# Fitting a nanobody to an acidic helical face of FlgN

How can a binder grip a surface crowded with carboxylates, each already well solvated by water? That was the problem posed by this FlgN family protein from Caldicellulosiruptor, whose helices presented acidic side chains alongside serines, a lysine and a few hydrophobic residues. All the structures and binding effects here were computed, and none was measured.

The target: MYEKLINLLEKKEELVDKFLELTNLQQEYILNDNFDELSEIVDKKAKLIERINILDDEFIKEFEGIKKAKNIKSFDEITDIDKETGILLKSLTSSIMEKLKVIKDIDEKNNILIRAKFDEVKRTIKTLRYKKEAIKDYTSYKQMDYHSGFDRKE

The starting nanobody: DVQLVESGGGLVQPGGSLRLSCAASGFTFSIYRMGWFRQAPGKEREFIGSIYRRSGSTFYAVSEKGRFTISRDNSKNTLYLQMNSLRPEDTAVYYCAAFNNFSPSSSPPYWGQGTLVTVSS

Modelled complex:
Amino acid sequence: MYEKLINLLEKKEELVDKFLELTNLQQEYILNDNFDELSEIVDKKAKLIERINILDDEFIKEFEGIKKAKNIKSFDEITDIDKETGILLKSLTSSIMEKLKVIKDIDEKNNILIRAKFDEVKRTIKTLRYKKEAIKDYTSYKQMDYHSGFDRKE
Amino acid sequence: DVQLVESGGGLVQPGGSLRLSCAASGFTFSIYRMGWFRQAPGKEREFIGSIYRRSGSTFYAVSEKGRFTISRDNSKNTLYLQMNSLRPEDTAVYYCAAFNNFSPSSSPPYWGQGTLVTVSS
């Protein structure tokens, strides 16, 4: 009865471990300006989330069946579980939750780092546009060239 | 009392192989995630990898290059490390560890005493 729940949680822990590894690698790539490979990491993380959602759905289905068979509403109401099985379920759940918390913290840092890099690029593009407009104005003065579309870019 | 006792260390030539064992007692082995670490002279303890409780799946350090294989036998309460293509830089004390909650923020609750592996011609 509880063996399937244990198996689902251990599979989830395996996927969460891979997700954390990719999250750390993502941070490494951002810090080292290795942006070419970030889309592949995002794709791999998305595939892991899909697999985790399937395991979560299966866990919920299995746990609902146990709740109905034992006439309980929550995990805390289980009284017929052996000590070792209870410890294992609790340790797996705790391990997964701690890793998800670490993942969230790293992802928040990664989002900040990415926004900083984007802002740096945005400032560089603005500087290049200013220099390009200065060159265009000089050449337009010499040729008496003008375009009405230039006025709309403000 | 909880005990983890490593064995199988020794002197081996470069390119050789060794199989380390870790005998566990005093706890329910099958509910613990098990792992191997090593500590070379003058270096900090380095994670090698771990093996999941029941699935037999393994999780190796990113730096691991596939020369080492972790396995476990829950019926014998024993963890194994197969080391192939050994190099002088693999010289270290090798430790097994048991985790009841494997997380980036927690240390393993139980450690073995270590077994010395020396790779030298």
């Amino acid at each position: 009865m509880y063996e399937k729940l244990i198996n689902l949680l251990e599979k989830k822990e395996e996927l969460v471990d891979k997700f954390l590894e990719l999250t750390n690698l993502q941070q490494e790539y951002i810090l080292n300006d290795n942006f070419d490979e970030l889309s592949e990491i995002v794709d791999k993380k998305a595939k892991l989330i899909e697999r985790i959602n399937i395991l979560d759905d299966e866990f919920i289905k299995e746990f609902e069946g146990i709740k109905k068979a034992k006439n309980i509403k929550s995990f805390d109401e289980i009284t017929d579980i052996d000590k070792e099985t209870g410890i294992l379920l609790k340790s797996l759940t705790s391990s997964i939750m701690e890793k998800l918390k670490v993942i969230k913290d790293i992802d928040e840092k990664n989002n900040i780092l990415i926004r900083a890099k984007f802002d740096e690029v945005k400032r560089t593009i603005k500087t290049l546009r200013y220099k390009k407009e200065a060159i265009k104005d000089y050449t337009s003065y010499k040729q008496m060239d003008y375009h009405s579309g230039f006025d709309r870019k403000e | 009392d909880v005990q983890l006792v490593e064995s199988g260390g020794g002197l081996v030539q470069p390119g050789g192989s060794l199989r380390l064992s870790c005998a566990a007692s005093g706890f329910t082995f099958s509910i613990y995630r098990m792992g191997w670490f090593r500590q070379a002279p003058g270096k900090e303890r380095e994670f090698i990898g771990s093996i999941y409780r029941r699935s037999g799946s393994t999780f190796y350090a990113v730096s691991e290059k596939g020369r080492f294989t972790i396995s476990r036998d829950n019926s014998k309460n024993t963890l194994y490390l197969q080391m192939n293509s050994l190099r002088p830089e693999d010289t270290a004390v090798y430790y097994c560890a048991a985790f009841n909650n494997f997380s980036p923020s927690s240390s393993p609750p139980y450690w073995g005493q270590g077994t010395l592996v020396t790779v030298s011609s």

Residues are numbered sequentially along each chain, without an antibody scheme. At each step, a script made changes to the best design so far, which we will call the parent.

## 1. S103L and P109D

Two changes in CDR3, S103L and P109D, brought a predicted gain. The binder's Ser103 had hydrogen-bonded to target Glu98, whereas leucine lay against target Lys99 and Val102, plausibly a good match for their hydrocarbon surfaces. Position 109 made no lasting contact in either form, and binder Arg33 lost its salt bridge to target Glu13. Neither change was tested alone, and both were carried forward.

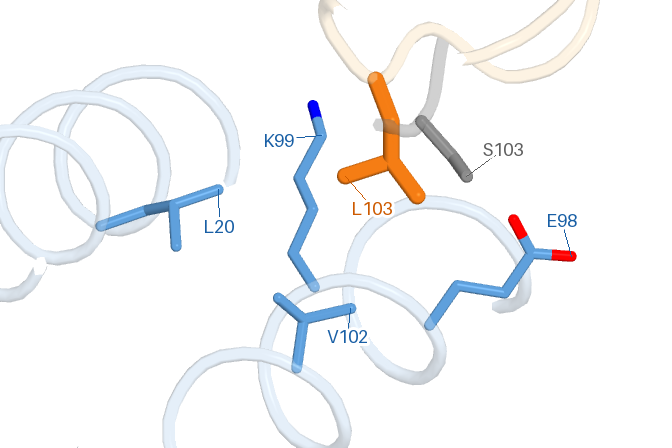
S103L is shown with the old side chain in gray, the new in orange, and target Leu20, Glu98, Lys99 and Val102 in blue. The close-ups each come from a single predicted structure, whose polar contacts are dashed; the text follows the consensus of the predictions, so the two can differ.

## 2. R53S and F102G

R53S with F102G was predicted to impair binding. In CDR2, Arg53 had formed a salt bridge with target Glu13 and reached Ser91 and Leu92. Serine hydrogen-bonded to target Glu10 instead, perhaps a poor exchange for that charge and reach. In CDR3, Phe102 had only grazed target Lys99, to which glycine made a backbone hydrogen bond. The parent stayed.

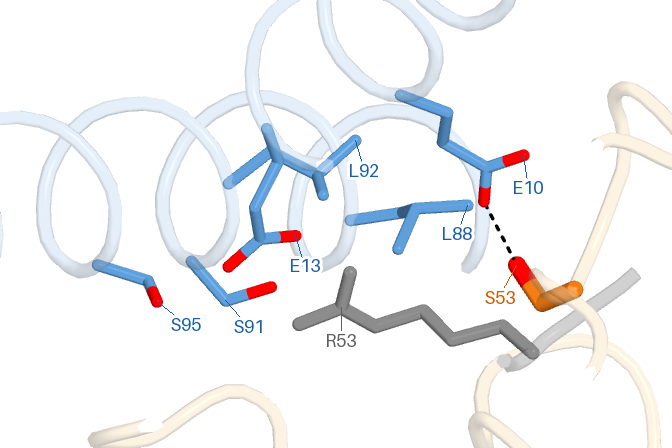
R53S is shown among target Glu10, Glu13, Ser91 and Leu92.

## 3. Y52K and R54N

With Y52K and R54N, the modelled interface deteriorated sharply. The parent's Tyr52 had rested on target Glu13 and Glu14 and hydrogen-bonded to Asp17, while its Arg54 formed salt bridges with target Glu3 and Glu10. The variant could not be placed reliably, so we can only infer that lysine's charge failed to make up for these CDR2 contacts.

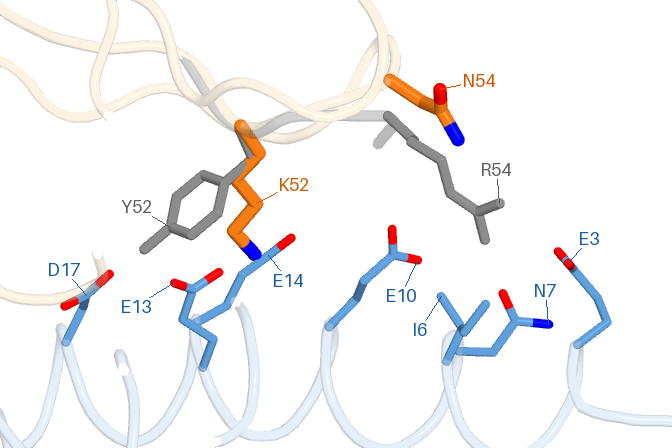
Y52K and R54N are laid onto the parent's pose near target Glu3, Glu10, Glu13 and Asp17.

## 4. R54K and N101Y

The pair R54K and N101Y was far inferior by the score. Lysine kept the charge of binder Arg54 but lacked the branched guanidinium suited to engaging several partners. In CDR3, Asn101 had sat against target Ser94 and Ser95, hydrogen-bonding to the former. No trustworthy pose emerged, and either change could have been responsible.

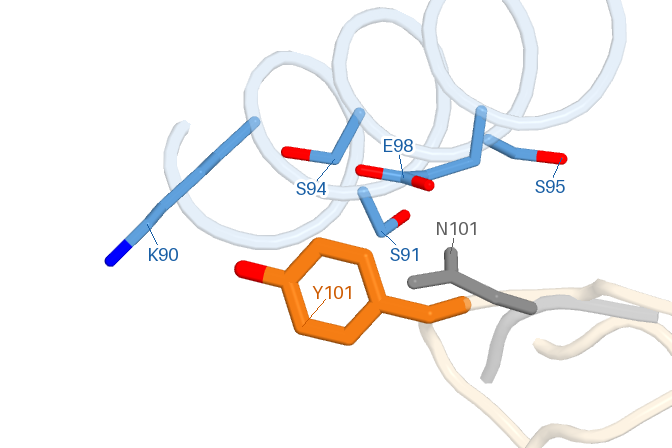
N101Y is shown beside target Ser91, Ser94, Ser95 and Glu98.

## 5. I31Y and Y52K

Combining I31Y with Y52K gave a large predicted loss. In CDR1, Ile31 had covered target Ile87 and Leu88, a hydrophobic patch where tyrosine may have been too bulky. The new geometry was uncertain, although lysine at binder position 52 had now appeared in two heavy losses.

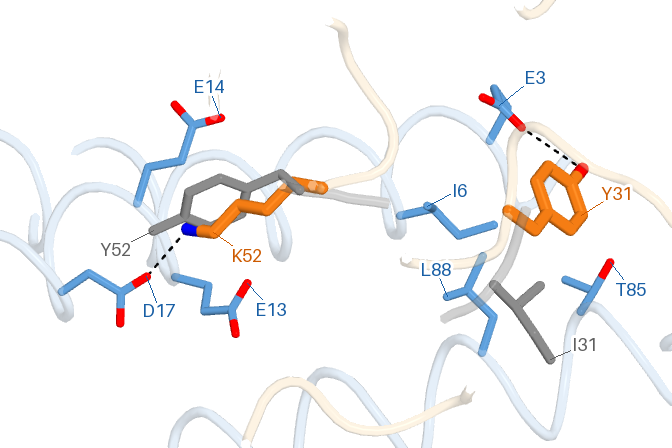
I31Y and Y52K appear with target Glu13, Glu14, Asp17 and Leu88.

## 6. R33Y and F99D

The modelled interface improved with R33Y and F99D. In CDR1, Arg33 had paired with target Asp17 but sat near the target's positive Lys99. Tyrosine, whose hydroxyl can both donate and accept, hydrogen-bonded to both of these and to target Glu13. The binder's own position 99 had no persistent contact before or after, though an indirect contribution remained possible. Both changes entered the parent.

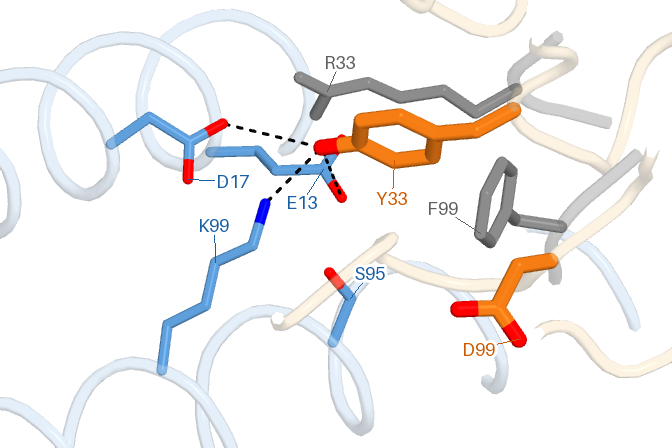
R33Y and F99D are shown with target Glu13, Asp17, Ser95 and Lys99.

## 7. Y52V and N101Y

A variant carrying Y52V and N101Y was predicted to bind much worse. Valine could not reproduce the hydrogen bond from binder Tyr52 to target Asp17, and a large ring replaced binder Asn101, which in this parent bonded to target Glu98. Lost polar contacts were a plausible cause, but there was no dependable pose to check.

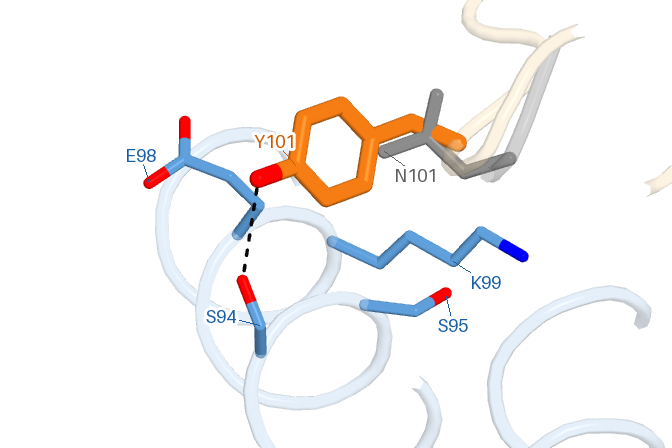
N101Y is shown near target Ser94, Ser95, Glu98 and Lys99.

## 8. R53S and N100R

R53S and N100R were predicted to impair binding severely. The first removed the arginine that paired with target Glu13. The second put a long, charged side chain where the binder's compact Asn100 had hydrogen-bonded to the backbone of target Ser91. The complex was left ill-defined, which suggested that preserving net charge was not enough.

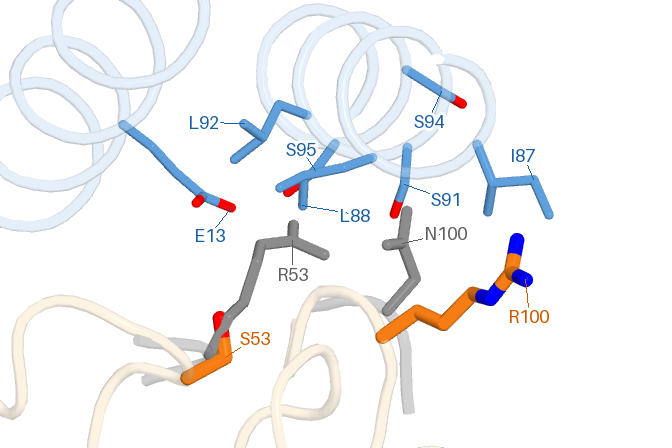
N100R and R53S appear with target Glu13, Ser91 and Leu92.

## 9. Y52R and N100K

Y52R with N100K produced a large predicted loss. The binder's Arg52 did form a salt bridge with target Asp17, but it also approached the like charge of target Lys99. Binder Lys100 found no stable partner, and binder Ser55 and Ser57 lost their hydrogen bonds to target Glu14. The new ion pair apparently did not repay these costs.

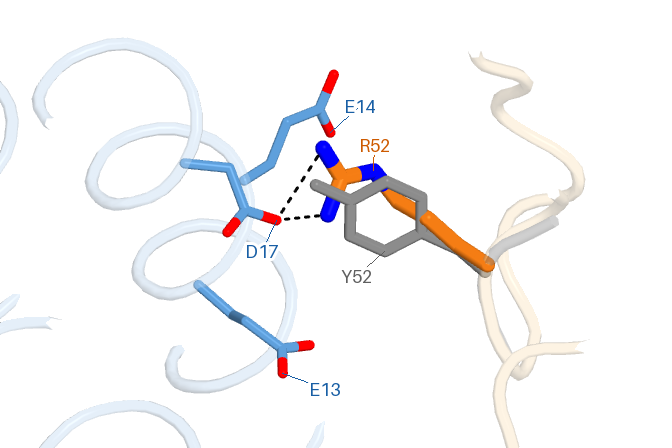
Y52R is shown against target Glu13, Glu14 and Asp17.

## 10. T28S and N100H

The design with T28S and N100H was inferior by the score. In CDR1, Ser28 hydrogen-bonded to target Glu84, which threonine had simply leaned on. Binder His100 gave up asparagine's hold on target Ser91 for contacts with Ser95 and Glu98. These looked like reasonable exchanges, and the contacts did not clearly explain the loss.

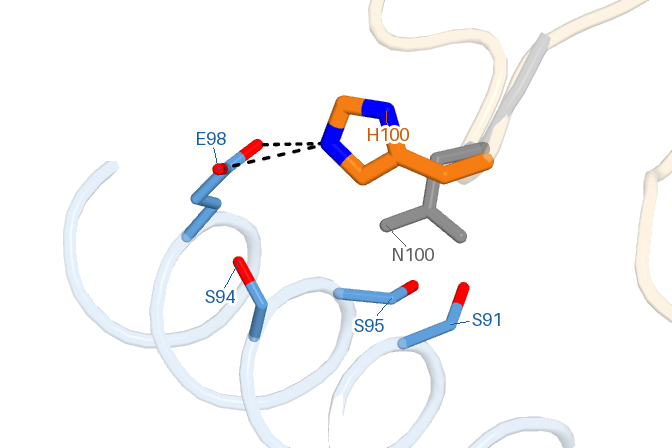
N100H is shown beside target Ser91, Ser94, Ser95 and Glu98.

## 11. N100S and L103R

After N100S and L103R, the modelled interface deteriorated greatly. Binder Leu103 had lain along target Glu98 and Lys99, where arginine would meet a like charge as well as an opposite one. Serine at binder position 100 may have been too short to reach the backbone of target Ser91. Without a credible pose, both ideas remained conjecture.

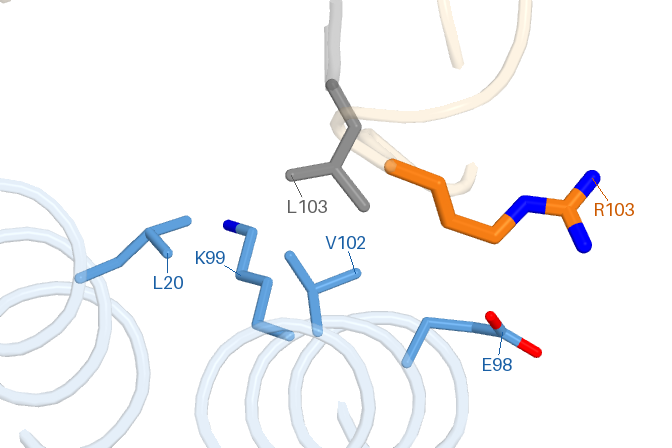
L103R appears among target Leu20, Glu98, Lys99 and Val102.

## 12. Y52R and R53W

Together, Y52R and R53W were far inferior by the score. They effectively swapped the order of an aromatic residue and an arginine in CDR2, removing the hydroxyl that bonded to target Asp17 and displacing the charge that met target Glu13. The binding mode was unresolved, but the placement of each group seemed to matter.

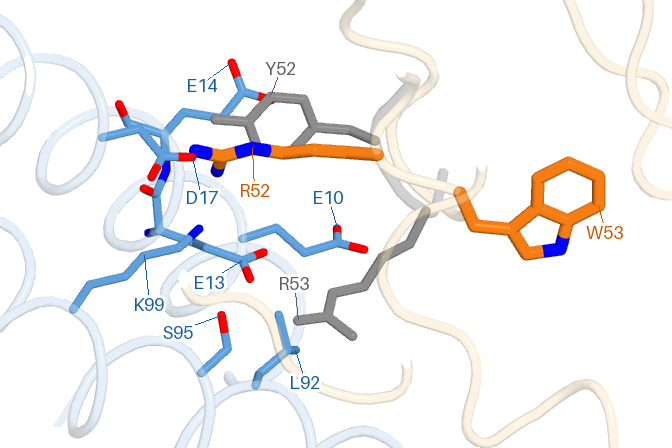
Y52R and R53W are laid onto the parent's pose beside target Glu13, Glu14, Asp17 and Leu92.

## 13. R54G and S57T

R54G and S57T led to a steep predicted loss. Binder Arg54 had engaged target Glu3, Asn7, Glu10 and Leu88, and glycine left no side chain to do that work. Threonine kept the hydroxyl with which binder Ser57 met target Glu14. The missing arginine was therefore the likelier cause, though the variant's position was too uncertain to tell.

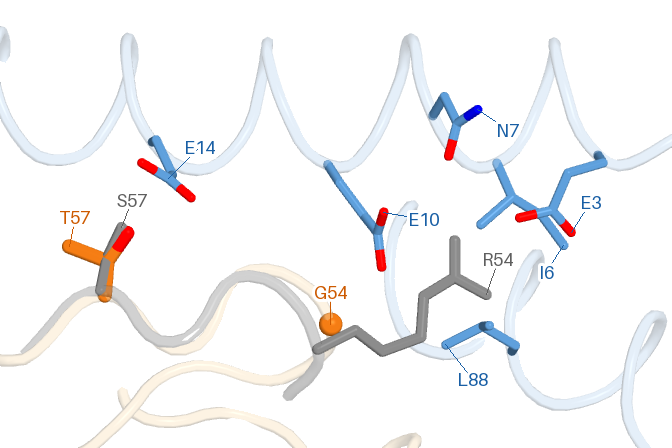
R54G and S57T are overlaid on the parent's pose with target Glu3, Asn7, Glu10 and Glu14.

## 14. I31N and Y52S

With I31N and Y52S, the nanobody was predicted to bind far worse. A polar amide replaced the hydrocarbon that had covered target Ile87 and Leu88, and a short serine replaced the ring that had spanned target Glu13 and Glu14. Both patches may have suffered, but no reliable arrangement was found.

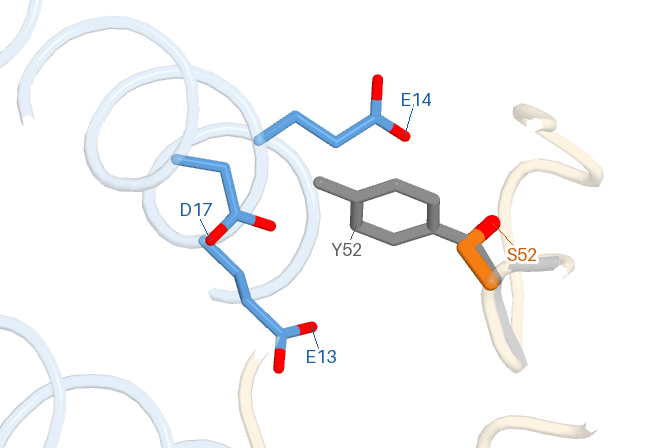
Y52S is laid onto the parent's pose near target Glu13, Glu14 and Asp17.

## 15. T28K and R54N

T28K and R54N were predicted to impair binding greatly. Binder Thr28 had touched target Glu84, a conceivable partner for lysine, but the prediction was too unsure to show such a pair. Meanwhile, neutral asparagine could not replace the salt bridges from binder Arg54 to target Glu3 and Glu10. The parent from step 6 still stood.

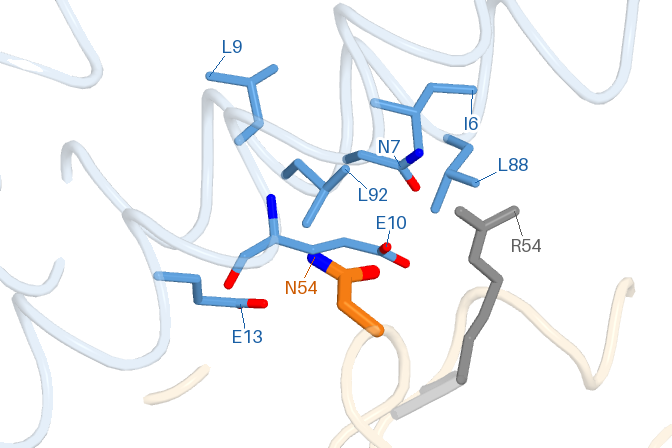
R54N is overlaid on the parent's pose among target Ile6, Asn7, Glu10 and Leu88.

## 16. Y33R and Y52Q

The variant with Y33R and Y52Q was superior by the score. Binder Gln52 gave up tyrosine's bond to target Asp17 and hydrogen-bonded to Glu13, Glu14 and the backbone of Glu10. The binder's restored Arg33 formed salt bridges with target Glu13 and Asp17, although it again lay near Lys99.

The two side chains may have divided the acidic patch between them, so neither could take sole credit. Nearby, binder Arg54 lost its salt bridge to target Glu10 and its bond to Asn7, while it and binder Ser55 gained backbone hydrogen bonds to that glutamate. Both changes were kept.

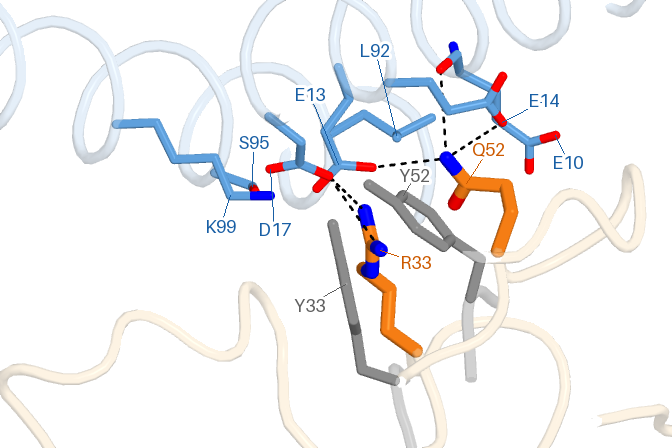
Y33R and Y52Q are shown with target Glu10, Glu13, Glu14, Asp17 and Lys99.

## 17. F59R and N100Y

F59R with N100Y gave a large predicted loss. In CDR2, Phe59 had rested against target Asp17 and Glu21, acids that might have welcomed arginine. Tyrosine, however, may have been too large for the place binder Asn100 occupied against target Ser91. No convincing pose was available to separate these effects, and the parent was retained.

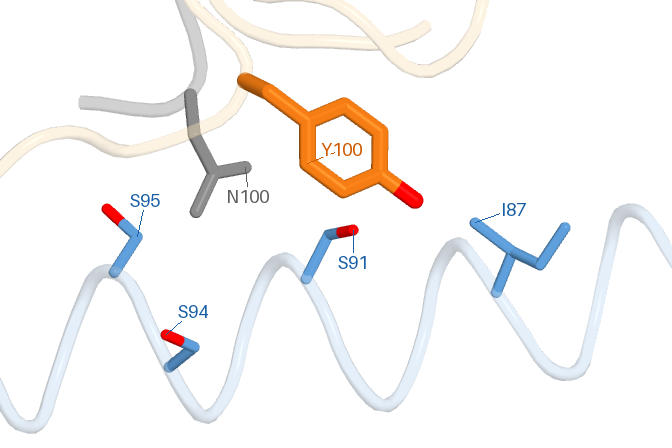
N100Y is laid onto the parent's pose beside target Ile87, Ser91, Ser94 and Ser95.

## What the predictions favored

The best design came from step 16 and was far superior to the start by the score, with a confidently modelled interface. It carried Y52Q, F99D, S103L and P109D, and position 33 had returned to arginine.

Its sequence: DVQLVESGGGLVQPGGSLRLSCAASGFTFSIYRMGWFRQAPGKEREFIGSIQRRSGSTFYAVSEKGRFTISRDNSKNTLYLQMNSLRPEDTAVYYCAADNNFLPSSSPDYWGQGTLVTVSS

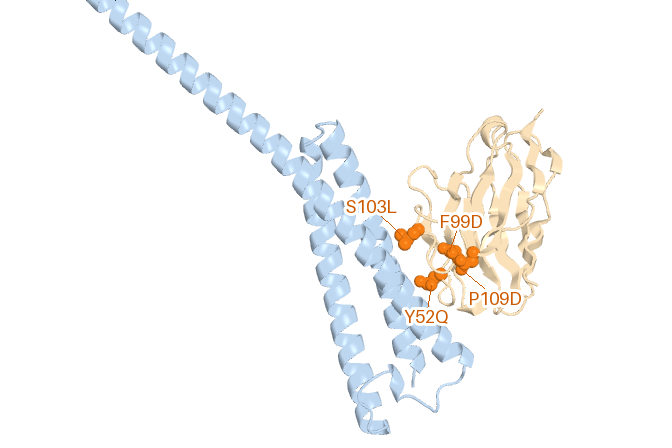
The whole final complex is shown with the target in pale blue, the binder in pale orange and the side chains that differ from the start as orange spheres.

Along the target's acidic stretch from Glu3 to Asp17, the predictions favored a mix of charged and neutral hydrogen-bond donors: arginines at binder positions 53 and 54, with serines at 55 and 57. Positions 33 and 52 fared well as two tyrosines and better as arginine and glutamine. Elsewhere, the favored designs kept aliphatic side chains at binder positions 31 and 103, facing target Leu88 and Val102, and compact amides at 100 and 101, facing the target's serines.

Because the changes came in pairs, the warnings were tentative. The predictions disfavored variants with lysine, arginine, valine or serine at binder position 52, and every variant that replaced the binder's Ile31, Arg53, Arg54, Asn100 or Asn101. Extra positive charge was no dependable route to better predicted binding on this acidic surface, which appeared to favor donors of suitable length and position, flanked by modest hydrophobic contacts.